# Substitutions in a helical minibinder against a bacterial recombinase

The starting design was a 72-residue minibinder that laid two helices against a recombinase family protein from Pseudomonadota.

Target sequence: MARTFAYCRVSTADQTTDNQVREIAAAEFAIDPKRVVEETVSGSVAALERAGFARLVDRLEAEDVLIVTKLDRLGRNAMDVRATVERLAADGVRVHCLALGGVDLTSAAGKMTMGVLSAVAEFERDLLI

Starting binder sequence: SLEEIAKIAKTIRQLKALIRYAKRQIRKARGKPLKRRDRIRFKRLMKRIQRKYIKNLIKAIREERRRRRRNQ

Predicted complex (target, then binder):
Amino acid sequence: MARTFAYCRVSTADQTTDNQVREIAAAEFAIDPKRVVEETVSGSVAALERAGFARLVDRLEAEDVLIVTKLDRLGRNAMDVRATVERLAADGVRVHCLALGGVDLTSAAGKMTMGVLSAVAEFERDLLI
Amino acid sequence: SLEEIAKIAKTIRQLKALIRYAKRQIRKARGKPLKRRDRIRFKRLMKRIQRKYIKNLIKAIREERRRRRRNQ
């Protein structure tokens, strides 16, 4: 049976991830509490530079499912999110984002979303001097 | 059908969420309000996303209708 993980992030230590965990449970994902990864880290930190996320990625195996509530859990910007999702897809991991209607970003159904992320990443790059 | 209506509604929610995400990313990358030229470019990007989204929605509806006819 496929293992389901959740990644929850807040930017300050006085915030809690409880709403994210409840939102994931309400979206009908049954997740073992041991597979809920929570951390306090700035969203401006690249996803794989976040200690908790990096350790989670090391735990993930093919056919595993990763749930996040919003795209900024997967990267500091659109380029980082796209790269993170592509890395996980290459490892055989499915990625769902609840803010996008729970779409599996690694599936054919998610291809539209990934194309939009690429366009946003290009625009972001063009804004940099 | 109810299934098609649900798919359209899900697609619209996804588009709205992507637009909000794009706006946040652009503000964050700039660190200040966009110049006029960049506002125009952003609007064109959003329009392109909407066209692509609508085109893909229509294609998905046509594909589903074809599949139903073959299965009858």

On the binder's first helix, L18, Y21, A22 and I26 met a largely hydrophobic surface that included target L71, L100, V116, L117, V120 and F123. The connecting loop placed L34 against target L127. From the second helix, R41, F42 and L45 gathered around target F123, while K52, Y53 and N56 rested on target M112.

All structures and binding effects here are computed estimates, and only experiments could confirm them. Each candidate was made from the current lead, the best design up to that point, and compared with it. Substitutions always refer to the binder.

## R41Y+N56D

R41Y+N56D was predicted to impair binding severely. R41 had lain against target F123 and formed a salt bridge with D126, while N56 touched target M112. Tyrosine cannot preserve that charge pair, and aspartate may be unwelcome beside methionine. No reliable bound structure emerged, and the two effects could not be separated.

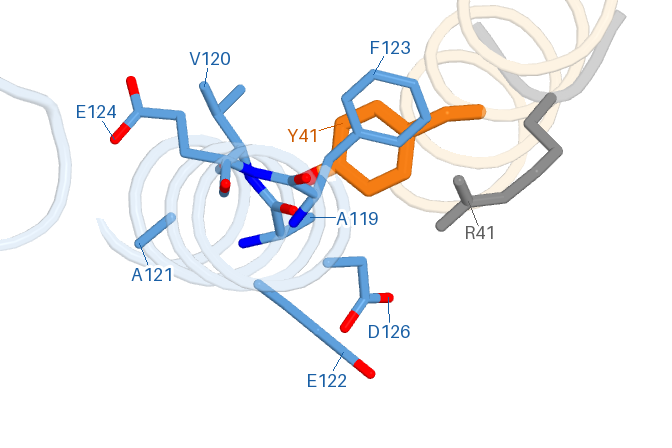
R41Y overlaid on the earlier pose near target F123 and D126, with the old side chain gray, the new one orange and target residues blue. In every panel, a dashed line is a polar contact in that particular model; the discussion ignores those that don't recur across predictions.

## Q25H+K52E

With Q25H+K52E, predicted affinity decreased. Q25 had contacted target E124, and K52 had leaned on M112. The pair introduced a rigid ring on the first helix and reversed a charge on the second. Either could have mattered, but the placement of this candidate was too uncertain to tell.

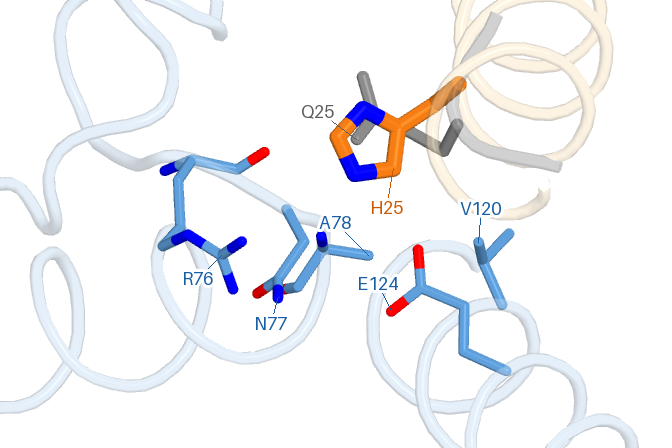
Q25H beside target R76, N77 and E124.

## L45R

L45R ranked far worse. The second-helix leucine had supplied a nonpolar surface for target F123, and with arginine the model found no convincing way to dock. A long, charged side chain probably fitted poorly into this hydrophobic contact.

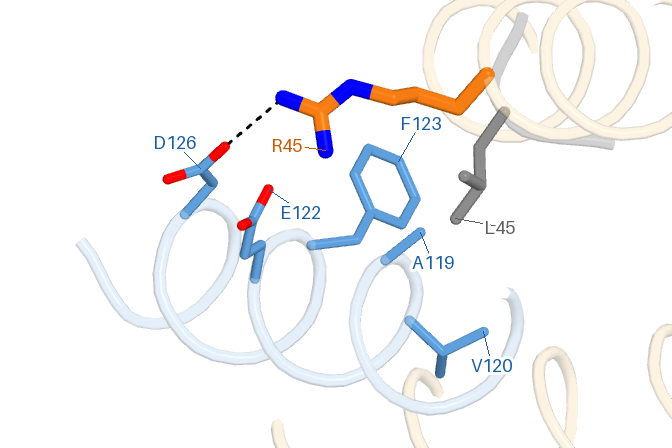
L45R near target A119, F123 and D126.

## K10L+Y53V

The modelled interaction became much weaker with K10L+Y53V. K10 on the first helix had touched target G101, and Y53 on the second had covered M112. A charge and an aromatic ring were removed together, and without a dependable pose neither loss could be singled out.

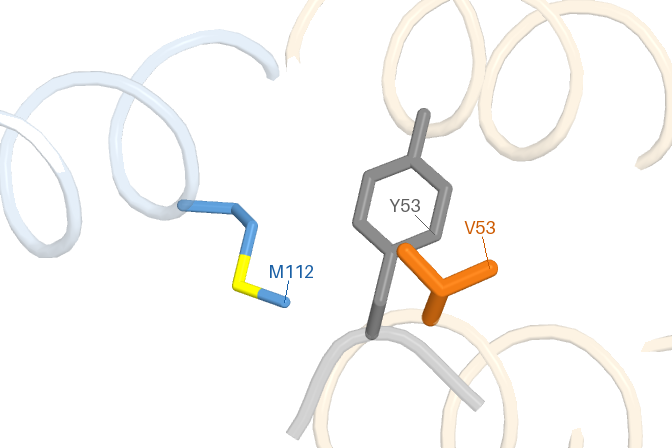
Y53V overlaid on the earlier pose beside target M112.

## I12R

I12R was predicted to improve binding and became the current lead. Neither isoleucine nor arginine at this first-helix position made steady contact with the target, so the benefit was presumably indirect. Nearby, binder T11 and L15 gained contact with target M112. Meanwhile binder N56 left M112, I49 left target V116, and Y21 lost its hydrogen bond to the backbone of target A78.

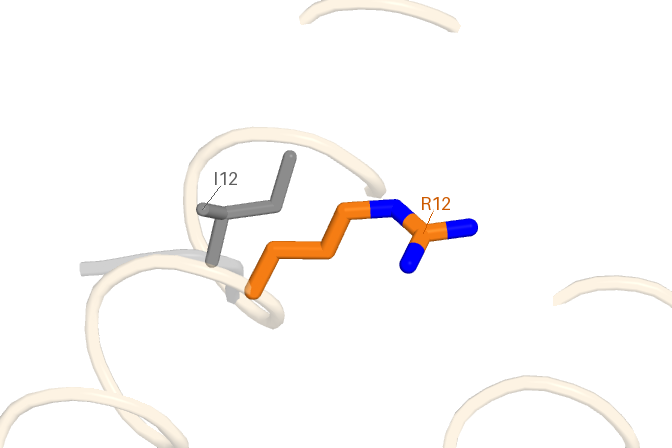
I12R, with no target residue close enough to be drawn.

## A29Q+R30L

Predicted affinity increased with A29Q+R30L, and both substitutions were carried forward. Toward the end of the first helix, A29 had made no lasting contact, whereas Q29 just reached target R76, N77 and E124. Position 30 stayed clear of the target. Binder Q25 gained a hydrogen bond to the R76 backbone and contact with N77, although binder R41 lost its salt bridge. Better engagement of this polar patch may explain the gain, but neither substitution was tested alone.

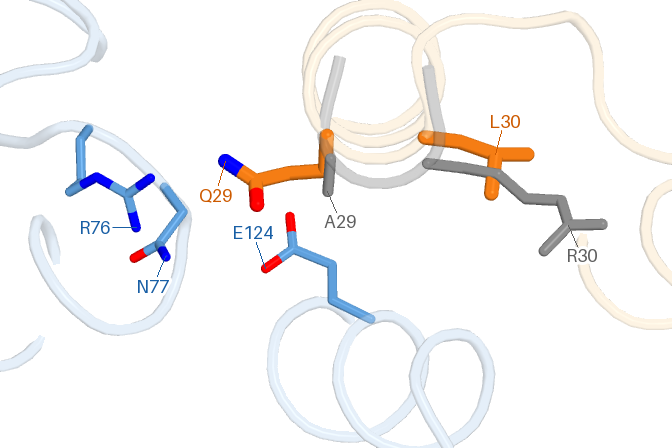
A29Q+R30L with target R76, N77 and E124.

## A22G

A22G was predicted to diminish binding. The alanine methyl group had fitted against target V120, which glycine only grazed. Binder I26 picked up contact with V120, evidently without compensating. Glycine's flexibility may also have made the first helix less stable.

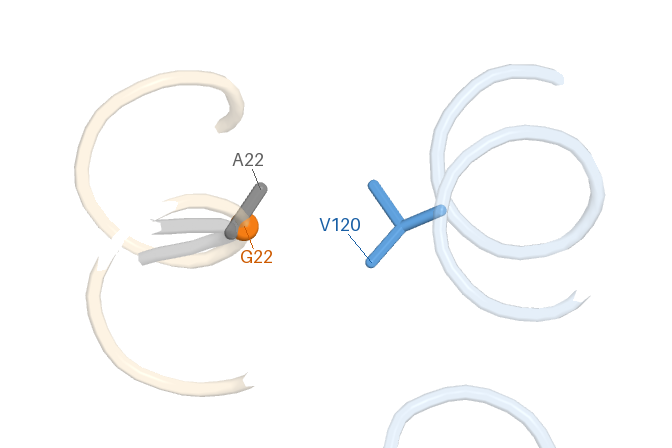
A22G facing target V120.

## L34A

L34A produced a large drop in predicted affinity. From the loop, leucine had reached target L127, but alanine was too short to hold that contact. Binder Q14 also lost touch with target M112. The leucine pair probably anchored the turn between the binder's helices.

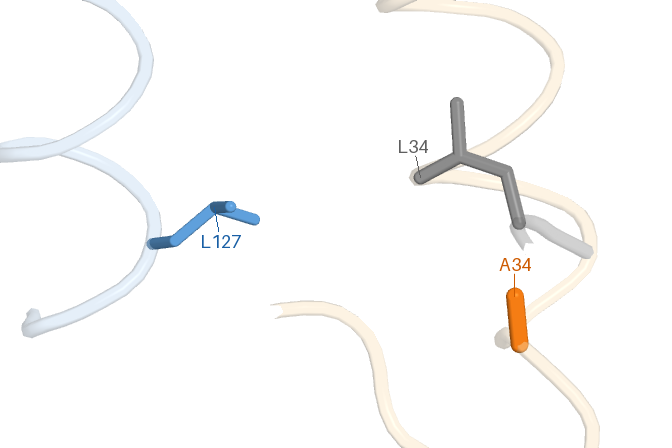
L34A near target L127.

## Y21W+F42Y

The Y21W+F42Y candidate ranked worse. Y21 had packed against target L71 and L117; tryptophan kept L71 and spread over N77, A78 and V81, but gave up L117. Residue 42 stayed against target F123, while binder Q25 lost its hydrogen bond to the target R76 backbone. The larger side chains may have disturbed the surrounding fit.

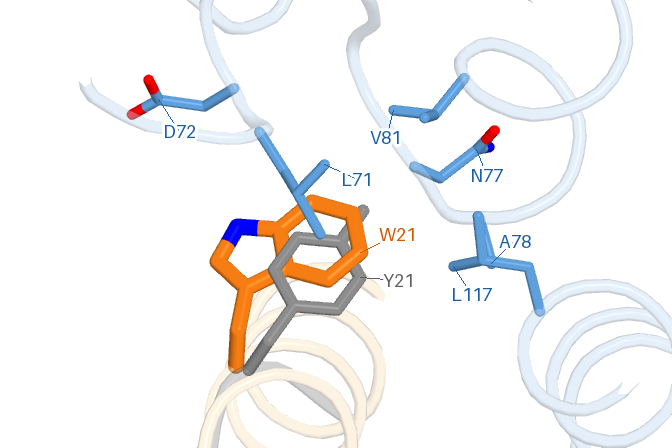
Y21W among target L71, N77, A78, V81 and L117.

## F42Y

F42Y alone was predicted to impair binding sharply. The phenylalanine had met target F123, and adding a hydroxyl left no trustworthy pose. Burying a polar group in this aromatic contact may have been costly, though that does not explain why the loss was milder alongside Y21W.

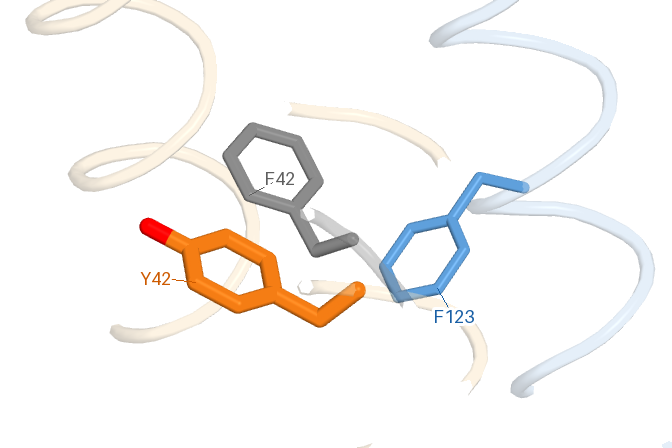
F42Y beside target F123.

## L15M+Q25Y

L15M+Q25Y ranked far below the current lead. L15 had packed against target M112, while Q25 touched N77 and hydrogen-bonded to the R76 backbone. Methionine is more flexible than leucine, and tyrosine may have crowded the polar patch, but the complex was too uncertain to support either explanation.

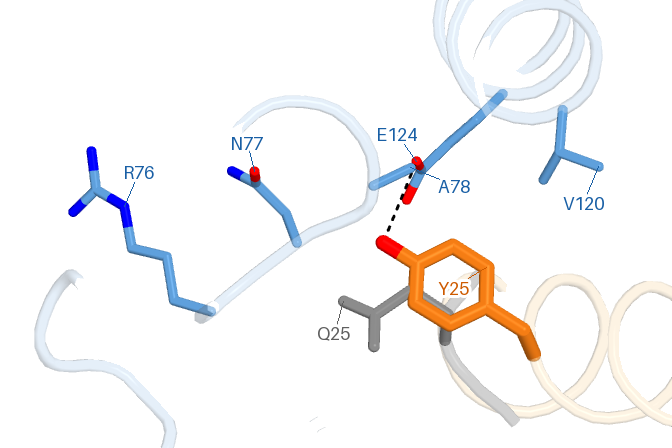
Q25Y near target R76, N77 and E124.

## Q25S+Y53V

Q25S+Y53V was predicted to boost binding, and this candidate took over as the current lead. Serine exchanged glutamine's contacts with target R76 and N77 for a hydrogen bond to E124, while valine maintained tyrosine's contact with M112. Binder L18 also reached M112 as T11 left it, and Y21 touched target D72 and recovered its hydrogen bond to the A78 backbone.

Smaller side chains may have let the helices settle more favorably, though the credit cannot be divided. The presence of Y53V here cast suspicion on K10L in the earlier pair, albeit in a different background.

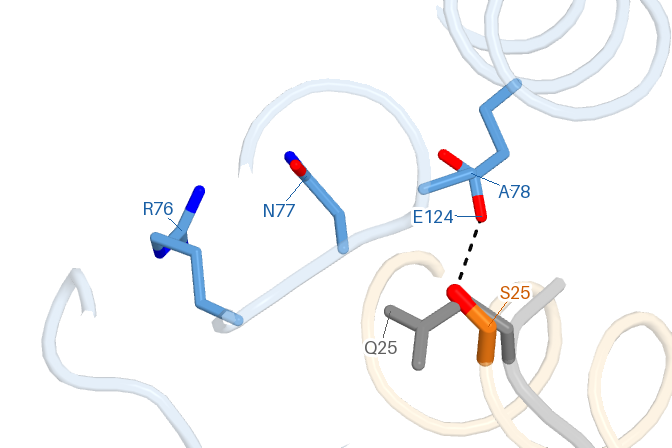
Q25S with target R76, N77, A78 and E124.

## Y21W+K59R

Y21W+K59R weakened the modelled interaction. Tryptophan retained target L71 and L117 and added packing against N77, A78 and V81, but lost the D72 contact and the hydrogen bond to A78. Position 59, on the second helix, had no steady partner before or after, making Y21W the likelier cause.

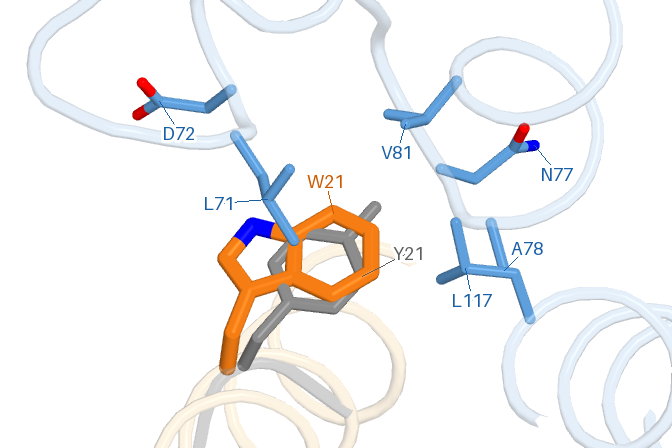
Y21W against target L71, D72, A78, V81 and L117.

## Y21W

On its own, Y21W also decreased predicted affinity, so K59R was not needed for the loss. The same exchange of contacts recurred, and binder Q14 and L15 again came away from target M112. Tyrosine apparently suited this site in size and polarity, whereas the broader ring may have shifted the first helix.

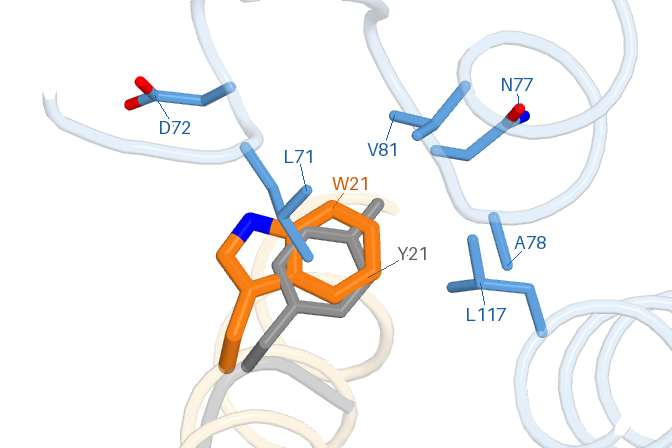
Y21W alone, surrounded by target L71, D72, N77, A78, V81 and L117.

## F42Y+K55R

Predicted affinity fell steeply with F42Y+K55R. Tyrosine only brushed target F123, where phenylalanine had packed, and binder L18 and A22 lost contact with target L100 and V120, respectively. Neither lysine nor arginine at second-helix position 55 engaged the target steadily.

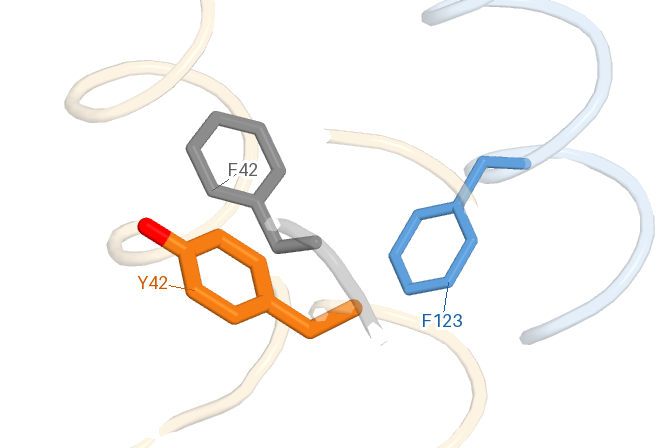
F42Y, from F42Y+K55R, near target F123.

## F42Y in the Q25S+Y53V background

Without K55R, F42Y still ranked far worse. Contact with target F123 again became marginal, and binder Q29 lost a hydrogen bond to target N77. The added hydroxyl was thus sufficient for a large predicted penalty in two backgrounds, probably because it disrupted the fit between the rings.

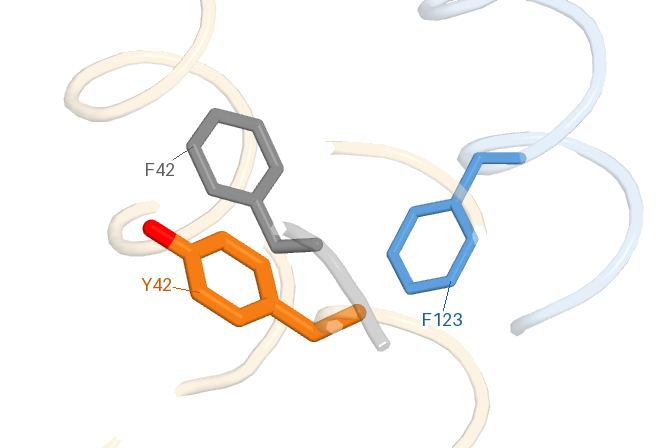
F42Y alone beside target F123.

## A17V

A17V left predicted affinity essentially unchanged and was not kept. On the first helix, alanine had only skimmed target A99 and L100, while valine packed against both. Valine's poorer helix propensity may have offset the extra contact.

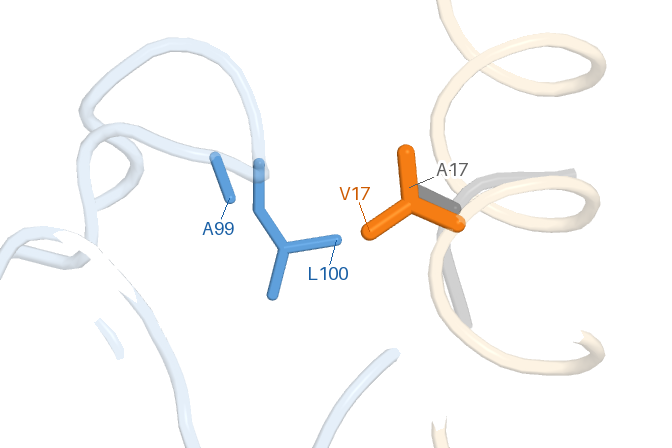
A17V next to target A99 and L100.

## L15A

L15A was predicted to diminish binding greatly. Shortening the leucine removed its contact with target M112, and binder Q14 lost that partner too. Binder N56 met M112 and I49 met target V116, apparently without making up the loss. Although L15 had not been part of the starting interface, it now seemed to be an important hydrophobic support.

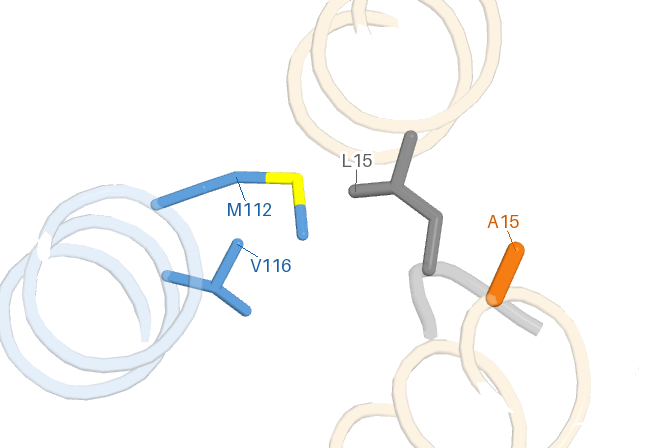
L15A near target M112 and V116.

## What the predictions favor

The best design carried I12R+Q25S+A29Q+R30L+Y53V. It ranked far better than the start, and its interface was modelled with confidence.

Final binder sequence: SLEEIAKIAKTRRQLKALIRYAKRSIRKQLGKPLKRRDRIRFKRLMKRIQRKVIKNLIKAIREERRRRRRNQ

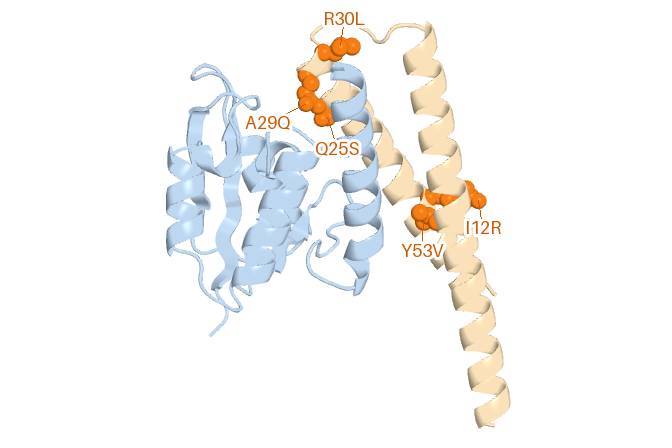
The final complex, with the target pale blue, the binder pale orange and side chains that differ from the start as orange spheres.

The predictions favor a hydrophobic core of well-matched side chains. On the binder, that means L15 against target M112, A22 against V120, L34 against L127, and F42 and L45 around F123. Binder L18, which was never varied, spanned target L100, M112, T113 and V116. Position 21 favors tyrosine, whose ring met target L71 and L117 and which also hydrogen-bonded to the A78 backbone.

At the polar edge, the best model used a small polar S25 to hydrogen-bond with target E124 and a longer Q29 to bond with both N77 and E124, while valine sufficed at binder position 53 against target M112. These choices arose in pairs, so their individual value is less certain. Arginine was favored at position 12 despite making no steady contact.

The predictions argue against shrinking binder residues 15, 22 or 34, placing arginine at 45, adding a hydroxyl at 42 or enlarging 21 to tryptophan. Extra contact alone, as at positions 17 and 21, brought no predicted gain.